# Mutating a minibinder against a bacterial HMA domain-containing protein

The target is an HMA domain-containing protein from bacteria.

Target sequence: MAEITFLVEGIVCTGCAMDMENIMLEMDGVEEATVNFKDGIFSITYDPGEIEVKNIIKKVKNLGFKTKIFTEQS

Starting binder: HHHLSEAERAADERELARLYRLMFDLQMIKHYLRDLADAQGASPEIRRAQEITRLELRETVRQIKEVRRRLA

Structure prediction before any mutation:
Amino acid sequence: MAEITFLVEGIVCTGCAMDMENIMLEMDGVEEATVNFKDGIFSITYDPGEIEVKNIIKKVKNLGFKTKIFTEQS
Amino acid sequence: HHHLSEAERAADERELARLYRLMFDLQMIKHYLRDLADAQGASPEIRRAQEITRLELRETVRQIKEVRRRLA
């Protein structure tokens, strides 16, 4: 399993966060998706054997929020 | 690739509805537990509940996809 993290702006409630999570979870190969709208972090866990990361990135950008990729873990 | 009977298909559709309701509830719990941890600190009990919820949500999503594959 691999993980990709995005910084996202404009998410203001739990319902909006869950909508974004559900859109990603419907994709084959996506196992976990979590939006923390208070810090703007969207984390997605996926199987790189089932889905290419470029398709995840494209889907997130098409959600209509300002996004950029953030993969640093400390 | 499965040829389901009408009864098997109806049962899978009911199971899918149950699984989506469970997924919604687990997502609500996930967000609630994060808010609770932010407000009170992430006690060992809260951390355990978060881990259980995460694992159950992942399994629920896996089951949803399996049922959808059978219905496709």
């Amino acid at each position: 399993m691999a993980e990709i993290t995005f910084l996202v702006e404009g998410i203001v409630c739990t319902g909006c966060a869950m909508d974004m999570e559900n859109i990603m979870l419907e994709m084959d190969g996506v196992e976990e998706a979590t939006v923390n709208f208070k810090d703007g972090i969207f984390s997605i866990t996926y199987d790189p054997g089932e889905i290419e990361v470029k398709n995840i990135i494209k889907k997130v950008k098409n959600l209509g929020f300002k996004t950029k990729i953030f993969t640093e873990q400390s | 690739h499965h040829h389901l009977s009408e009864a098997e298909r109806a049962a899978d559709e009911r199971e899918l509805a149950r699984l989506y309701r469970l997924m919604f509830d687990l997502q609500m719990i996930k967000h609630y537990l994060r808010d609770l941890a932010d407000a009170q600190g992430a006690s060992p009990e809260i951390r355990r509940a978060q881990e259980i919820t995460r694992l159950e949500l992942r399994e629920t999503v896996r089951q949803i996809k399996e049922v959808r594959r059978r219905l496709a």

All structures and binding effects here come from computation rather than experiment.

## Trial 1: K30->Y

Q: What happens when K30, on the binder's first helix, becomes tyrosine?

A: K30->Y is predicted to destabilize the complex. Lysine forms a salt bridge with target E21 and hydrogen bonds to target T34 and the A33 backbone. Tyrosine only rests against T34, apparently a poor exchange for those polar contacts. The starting design remains the running best.

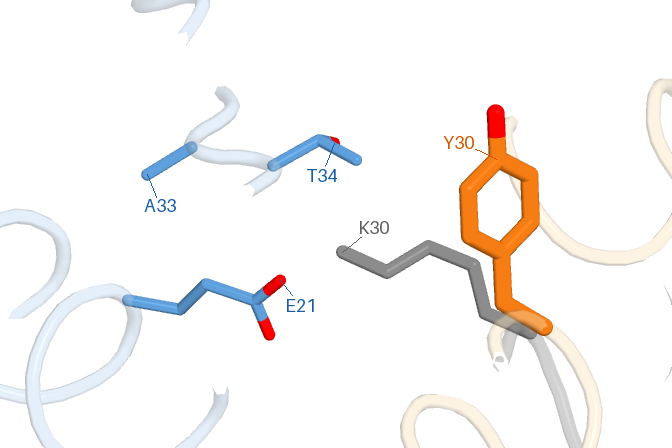
K30->Y, with the old side chain gray, the new one orange, and target E21, A33 and T34 blue. Throughout, dashed lines are the polar contacts of just the one model drawn; the text follows the consensus of the predictions, so the two can differ.

## Trial 2: R58->A

Q: On the binder's second helix, what does trimming R58 to alanine do?

A: R58->A is predicted to be very harmful and is discarded. Arginine lies against target E31 and E32, pairing its charge with E32. With alanine, the binder has no reliable placement, suggesting that this acidic patch needs a long, positive partner.

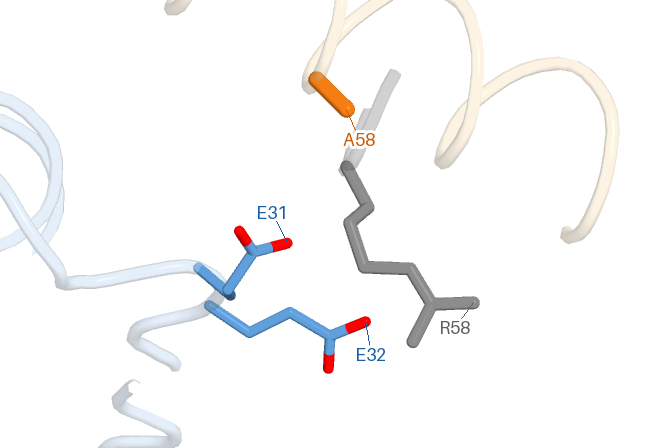
R58->A beside target E31 and E32.

## Trial 3: V61->Y

Q: How does tyrosine fare in place of binder V61?

A: V61->Y is predicted to destabilize the complex greatly, so valine stays. Valine makes a hydrophobic contact with target L25, whereas the variant's binding mode is uncertain. The ring may be too bulky here.

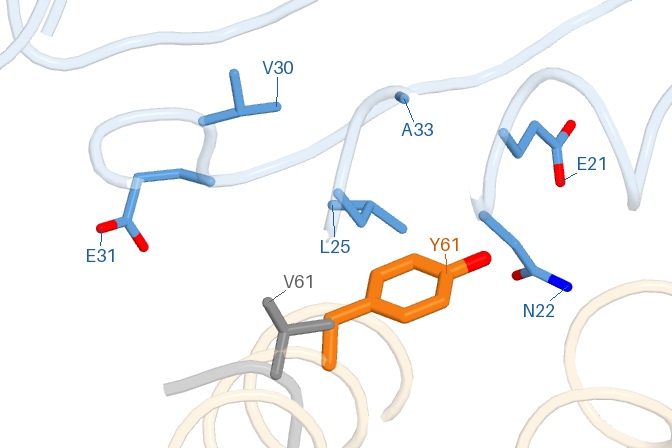
V61->Y with target E21, N22, L25, V30, E31 and A33.

## Trial 4: R34->Y

Q: And tyrosine in place of binder R34?

A: R34->Y is predicted to be harmless but no real gain, and is not kept. Arginine hydrogen bonds to the target's V35 backbone and touches N36. Tyrosine instead leans on target T34, while binder H31 gains packing against target E21. These changes may roughly cancel.

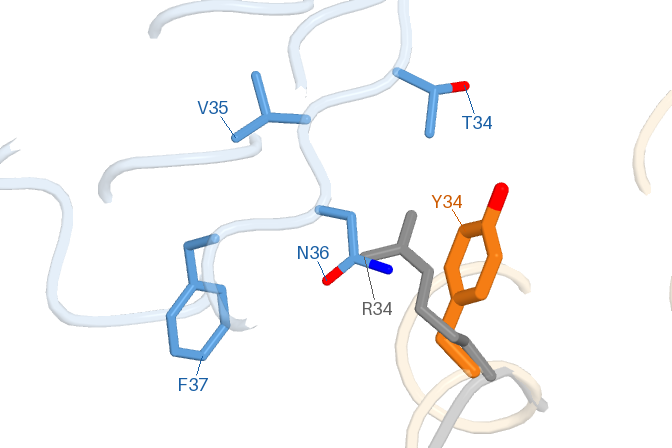
R34->Y near target T34, V35, N36 and F37.

## Trial 5: R58->Y

Q: What if binder R58 becomes a large aromatic residue?

A: R58->Y is predicted to do great harm, and arginine stays. The contacts with target E31 and E32 give way to an uncertain arrangement. Since small and large neutral replacements both fare badly, the charge probably matters.

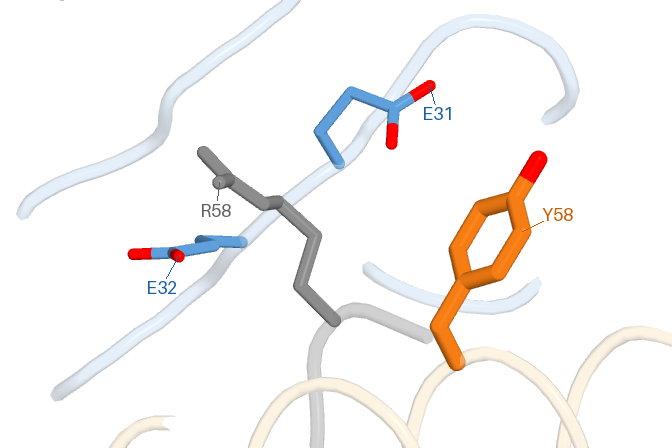
R58->Y next to target E31 and E32.

## Trial 6: K65->M

Q: Methionine is shaped much like lysine. What does it do at binder position 65?

A: K65->M is predicted to destabilize the complex severely and is dropped. Lysine hydrogen bonds to the backbone of target L25, M27 and V30. Methionine's side chain cannot donate such bonds, which may explain why no dependable bound structure emerges.

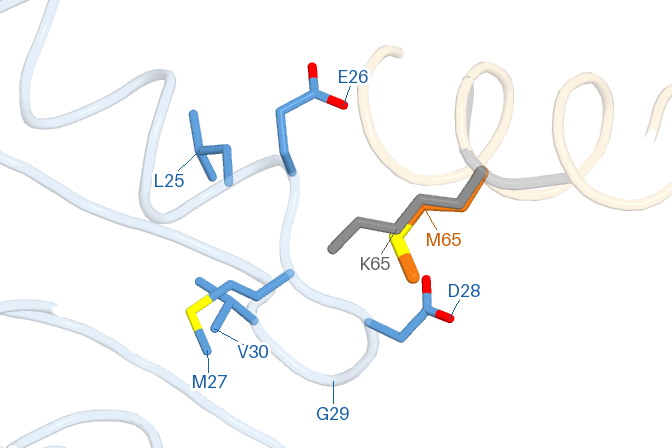
K65->M, with the variant laid onto the earlier design's pose, beside target L25 through V30.

## Trial 7: K30->E

Q: What follows from reversing the charge of binder K30?

A: K30->E is predicted to be very harmful, so lysine remains. The bonds to target E21, A33 and T34 disappear, and a negative charge now sits near E21. Repulsion plausibly makes this costlier than tyrosine.

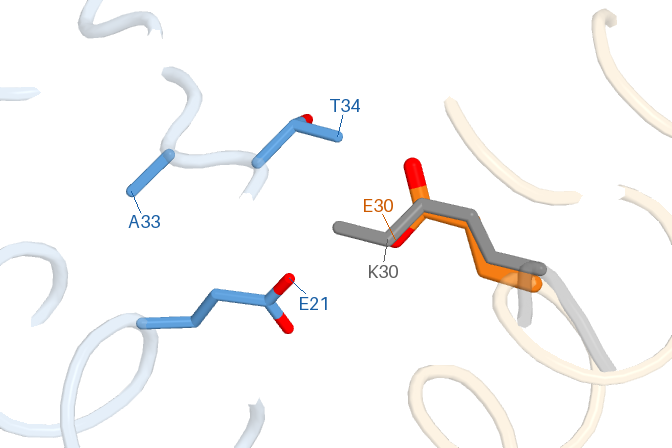
K30->E with target E21, A33 and T34.

## Trial 8: R68->K

Q: How does a swap that preserves charge play out at binder R68?

A: R68->K is predicted to be harmful and is set aside. Both residues form a salt bridge with target E26, but only arginine also hydrogen bonds to its backbone. Arginine's longer reach and broader charged group may suit this spot.

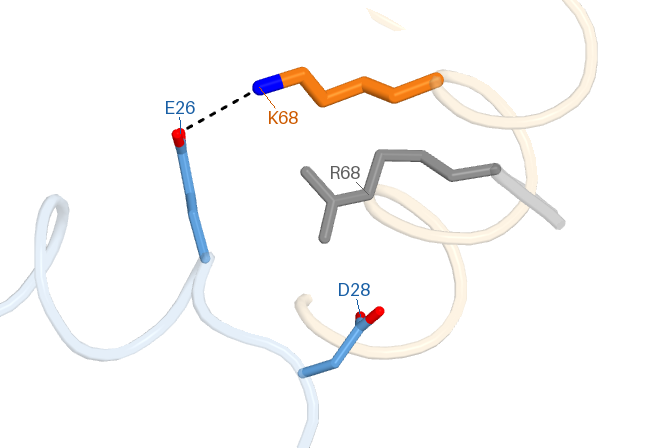
R68->K near target E26 and D28.

## Trial 9: Q27->N

Q: What if binder Q27 keeps its amide but is shortened by one carbon?

A: Q27->N is predicted to destabilize the complex greatly, and glutamine stays. Glutamine lies against target M18 and hydrogen bonds to E21 and N22. The variant cannot be placed with confidence, perhaps because asparagine falls short of this target helix.

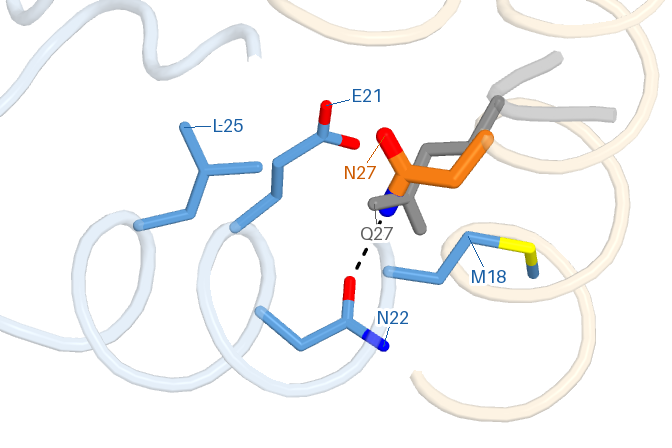
Q27->N facing target M18, E21, N22 and L25.

## Trial 10: R68->Q

Q: What does glutamine do in place of binder R68?

A: R68->Q is predicted to be very harmful and is rejected. Glutamine only grazes target E26, losing the salt bridge and backbone bond. Contacts shift elsewhere too: binder K65 gains a salt bridge with target D28, while binder Q27 loses its hydrogen bond to target E21. Given lysine's milder penalty, positive charge seems important here.

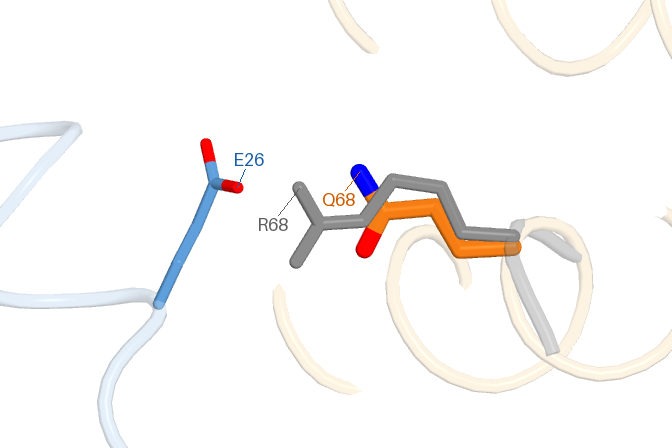
R68->Q beside target E26, with the old binder laid onto the new pose.

## Trial 11: R34->M

Q: How does methionine fare in place of binder R34?

A: R34->M is predicted to stabilize the complex and enters the running best. Methionine gives up the bond to the target's V35 backbone but lies across both T34 and N36. A flexible nonpolar chain may fit this strand better than arginine or tyrosine. Binder H31 also gains packing against target E21, though it does so with tyrosine too, without a net benefit.

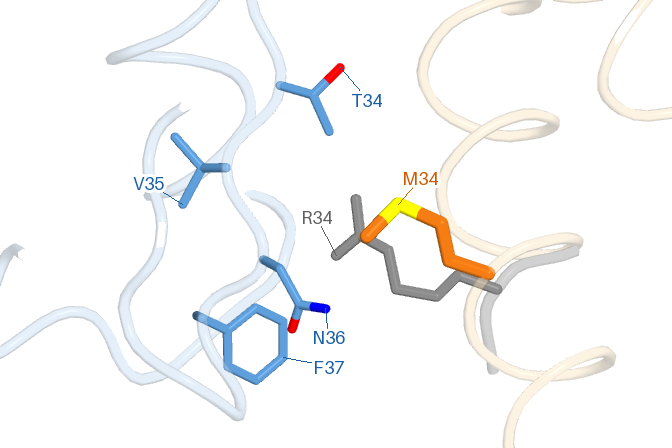
R34->M alongside target T34, V35, N36 and F37.

## Trial 12: M23->R

Q: With M34 in the binder, what happens when its M23 becomes arginine?

A: M23->R is predicted to be helpful, so the running best now carries both mutations. Methionine merely brushes target N22 and L25. Arginine rests against N22, hydrogen bonds to it and forms a salt bridge with target E26, apparently making better use of this polar surface.

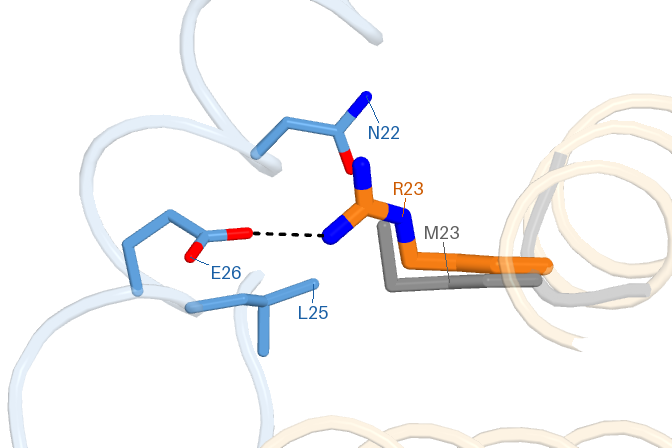
M23->R with target N22, L25 and E26.

## Trial 13: H31->N

Q: What comes of exchanging binder H31 for asparagine?

A: H31->N is predicted to destabilize the complex and is not kept. Histidine sits against target T14 and M18 and hydrogen bonds to E21. Asparagine only skims target T14, M18 and V35, and is probably too small to do the ring's work.

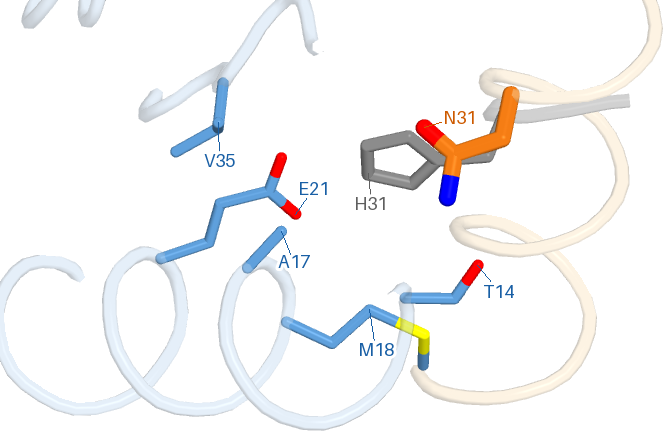
H31->N among target T14, A17, M18, E21 and V35.

## Trial 14: F24->M

Q: What if binder F24 trades its ring for methionine's flexible chain?

A: F24->M is predicted to be harmless, with no clear gain, so phenylalanine stays. Packing against target M18 fades to a light touch, while binder R68 picks up a bond to the target's E26 backbone, a contact that comes and goes between models. The ring appears dispensable.

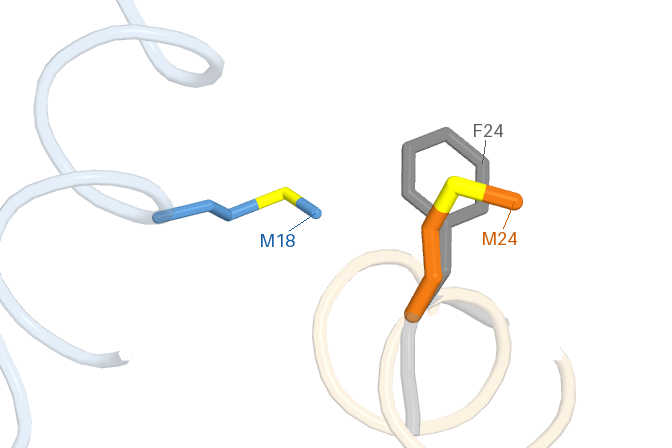
F24->M beside target M18.

## Trial 15: Q27->L

Q: How does nonpolar leucine compare with binder Q27?

A: Q27->L is predicted to leave stability about the same and is not adopted. Leucine loses the hydrogen bonds to target E21 and N22 but nestles against M18, E21 and L25. Binder R23 and H31 lose some packing, and binder R68 gains its backbone bond. At a similar size, hydrophobic contact can apparently stand in for the amide's bonds.

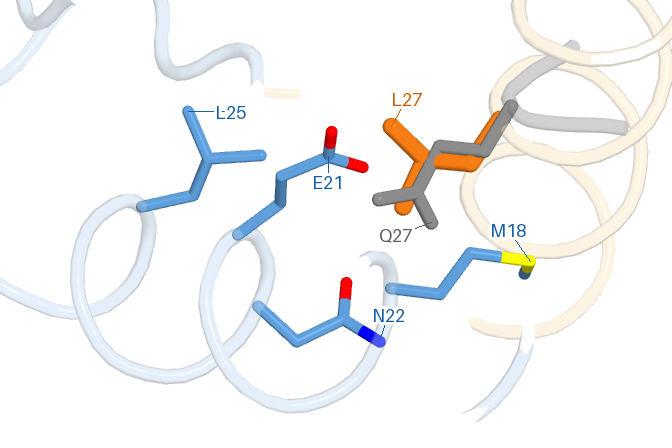
Q27->L with target M18, E21, N22 and L25.

## Trial 16: R23->L

Q: And leucine in place of binder R23?

A: R23->L is predicted to be harmful, so arginine stays. Like the original methionine, leucine hardly reaches target N22 and L25, and the bonds to N22 and E26 vanish. This position seems to prefer a polar tip.

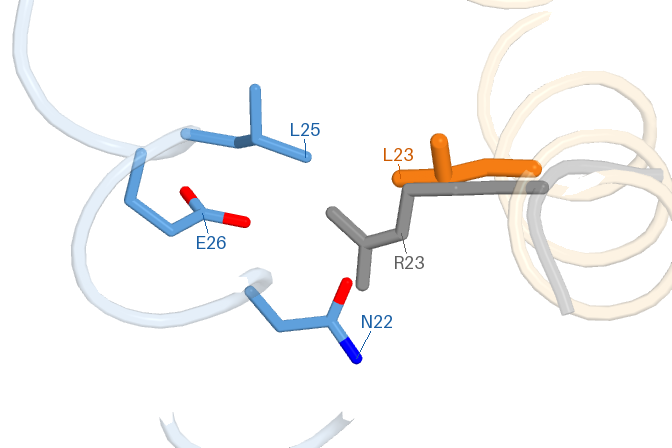
R23->L near target N22, L25 and E26.

## Trial 17: R23->Q

Q: What if binder R23 becomes polar but uncharged glutamine?

A: R23->Q is predicted to be harmless, though it does not displace the running best. Glutamine keeps the hydrogen bond to target N22 without the packing or the salt bridge to E26. Across the four residues seen here, that hydrogen bond looks like the deciding feature.

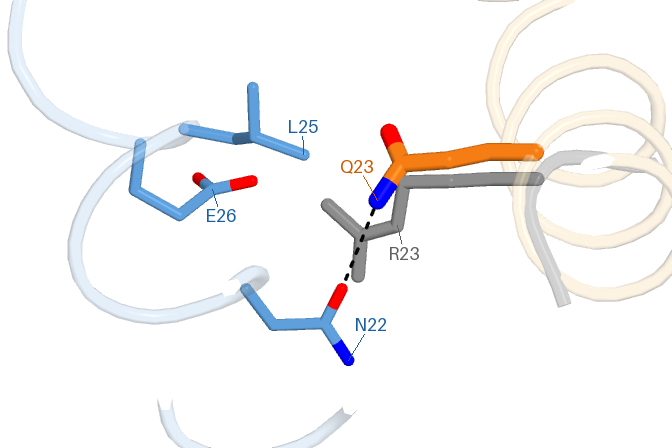
R23->Q facing target N22, L25 and E26.

## Trial 18: Q27->F

Q: What does phenylalanine do at binder position 27?

A: Q27->F is predicted to destabilize the complex severely and is discarded. The ring touches target M18, E21, N22 and L25 but lacks glutamine's hydrogen bonds. Although the binder's second helix gains some contacts, binder H31 loses its packing against target T14 and M18, and binder R54 loses its salt bridge to target E32. Since leucine is tolerated, the likelier culprit is bulk that shifts the interface.

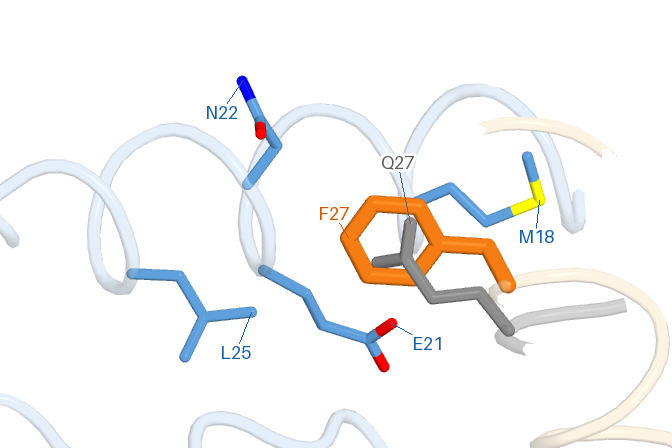
Q27->F among target M18, E21, N22 and L25.

## Trial 19: Y20->F

Q: What happens when binder Y20 loses its hydroxyl?

A: Y20->F is predicted to make little difference, and tyrosine stays. Although Y20 hydrogen bonds to target E26 in the starting design, it scarcely reaches it in the running best. Phenylalanine has no lasting target contact, so there seems to be little to lose.

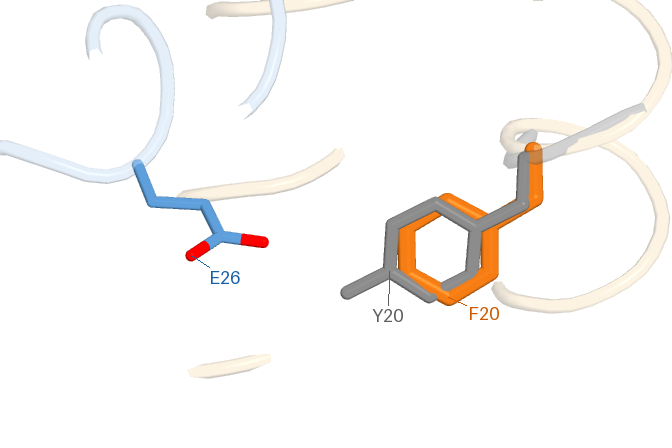
Y20->F beside target E26.

## The design with M23->R and R34->M

The overall best carries M23->R and R34->M. It is predicted to form a much more stable complex than the starting design, with a confidently modelled interface.

Final binder: HHHLSEAERAADERELARLYRLRFDLQMIKHYLMDLADAQGASPEIRRAQEITRLELRETVRQIKEVRRRLA

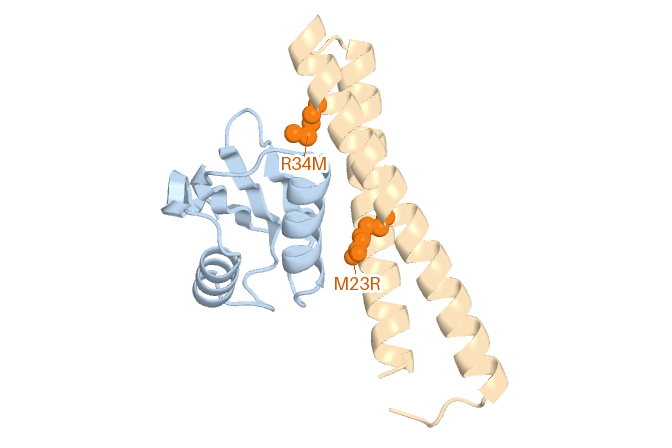
The final complex, with the target pale blue, the binder pale orange, and the side chains from M23->R and R34->M as orange spheres.

## What this target wants from a binder

The predictions favor positive side chains facing the target's glutamates: binder K30 at E21, R58 at E32, and R68 at E26, where arginine does better than lysine. They also favor binder K65 as a hydrogen bond donor to the target's backbone, and compact V61 against target L25. Binder M28 and R54 contact target M18 and E32 respectively, but their importance is untested.

On the binder's first helix, the predictions favor a long polar residue at 23 that bonds to target N22, medium-sized glutamine or leucine at 27, histidine at 31 against target T14 and M18, and methionine at 34 across target T34 and N36. Binder positions 20 and 24 tolerate the mild changes tried.

They disfavor removing the binder's positive charge at 30, 58, 65 or 68, putting an acid at 30 near target E21, placing an aromatic ring at 27 or 61, and shrinking 27 or 31 to asparagine.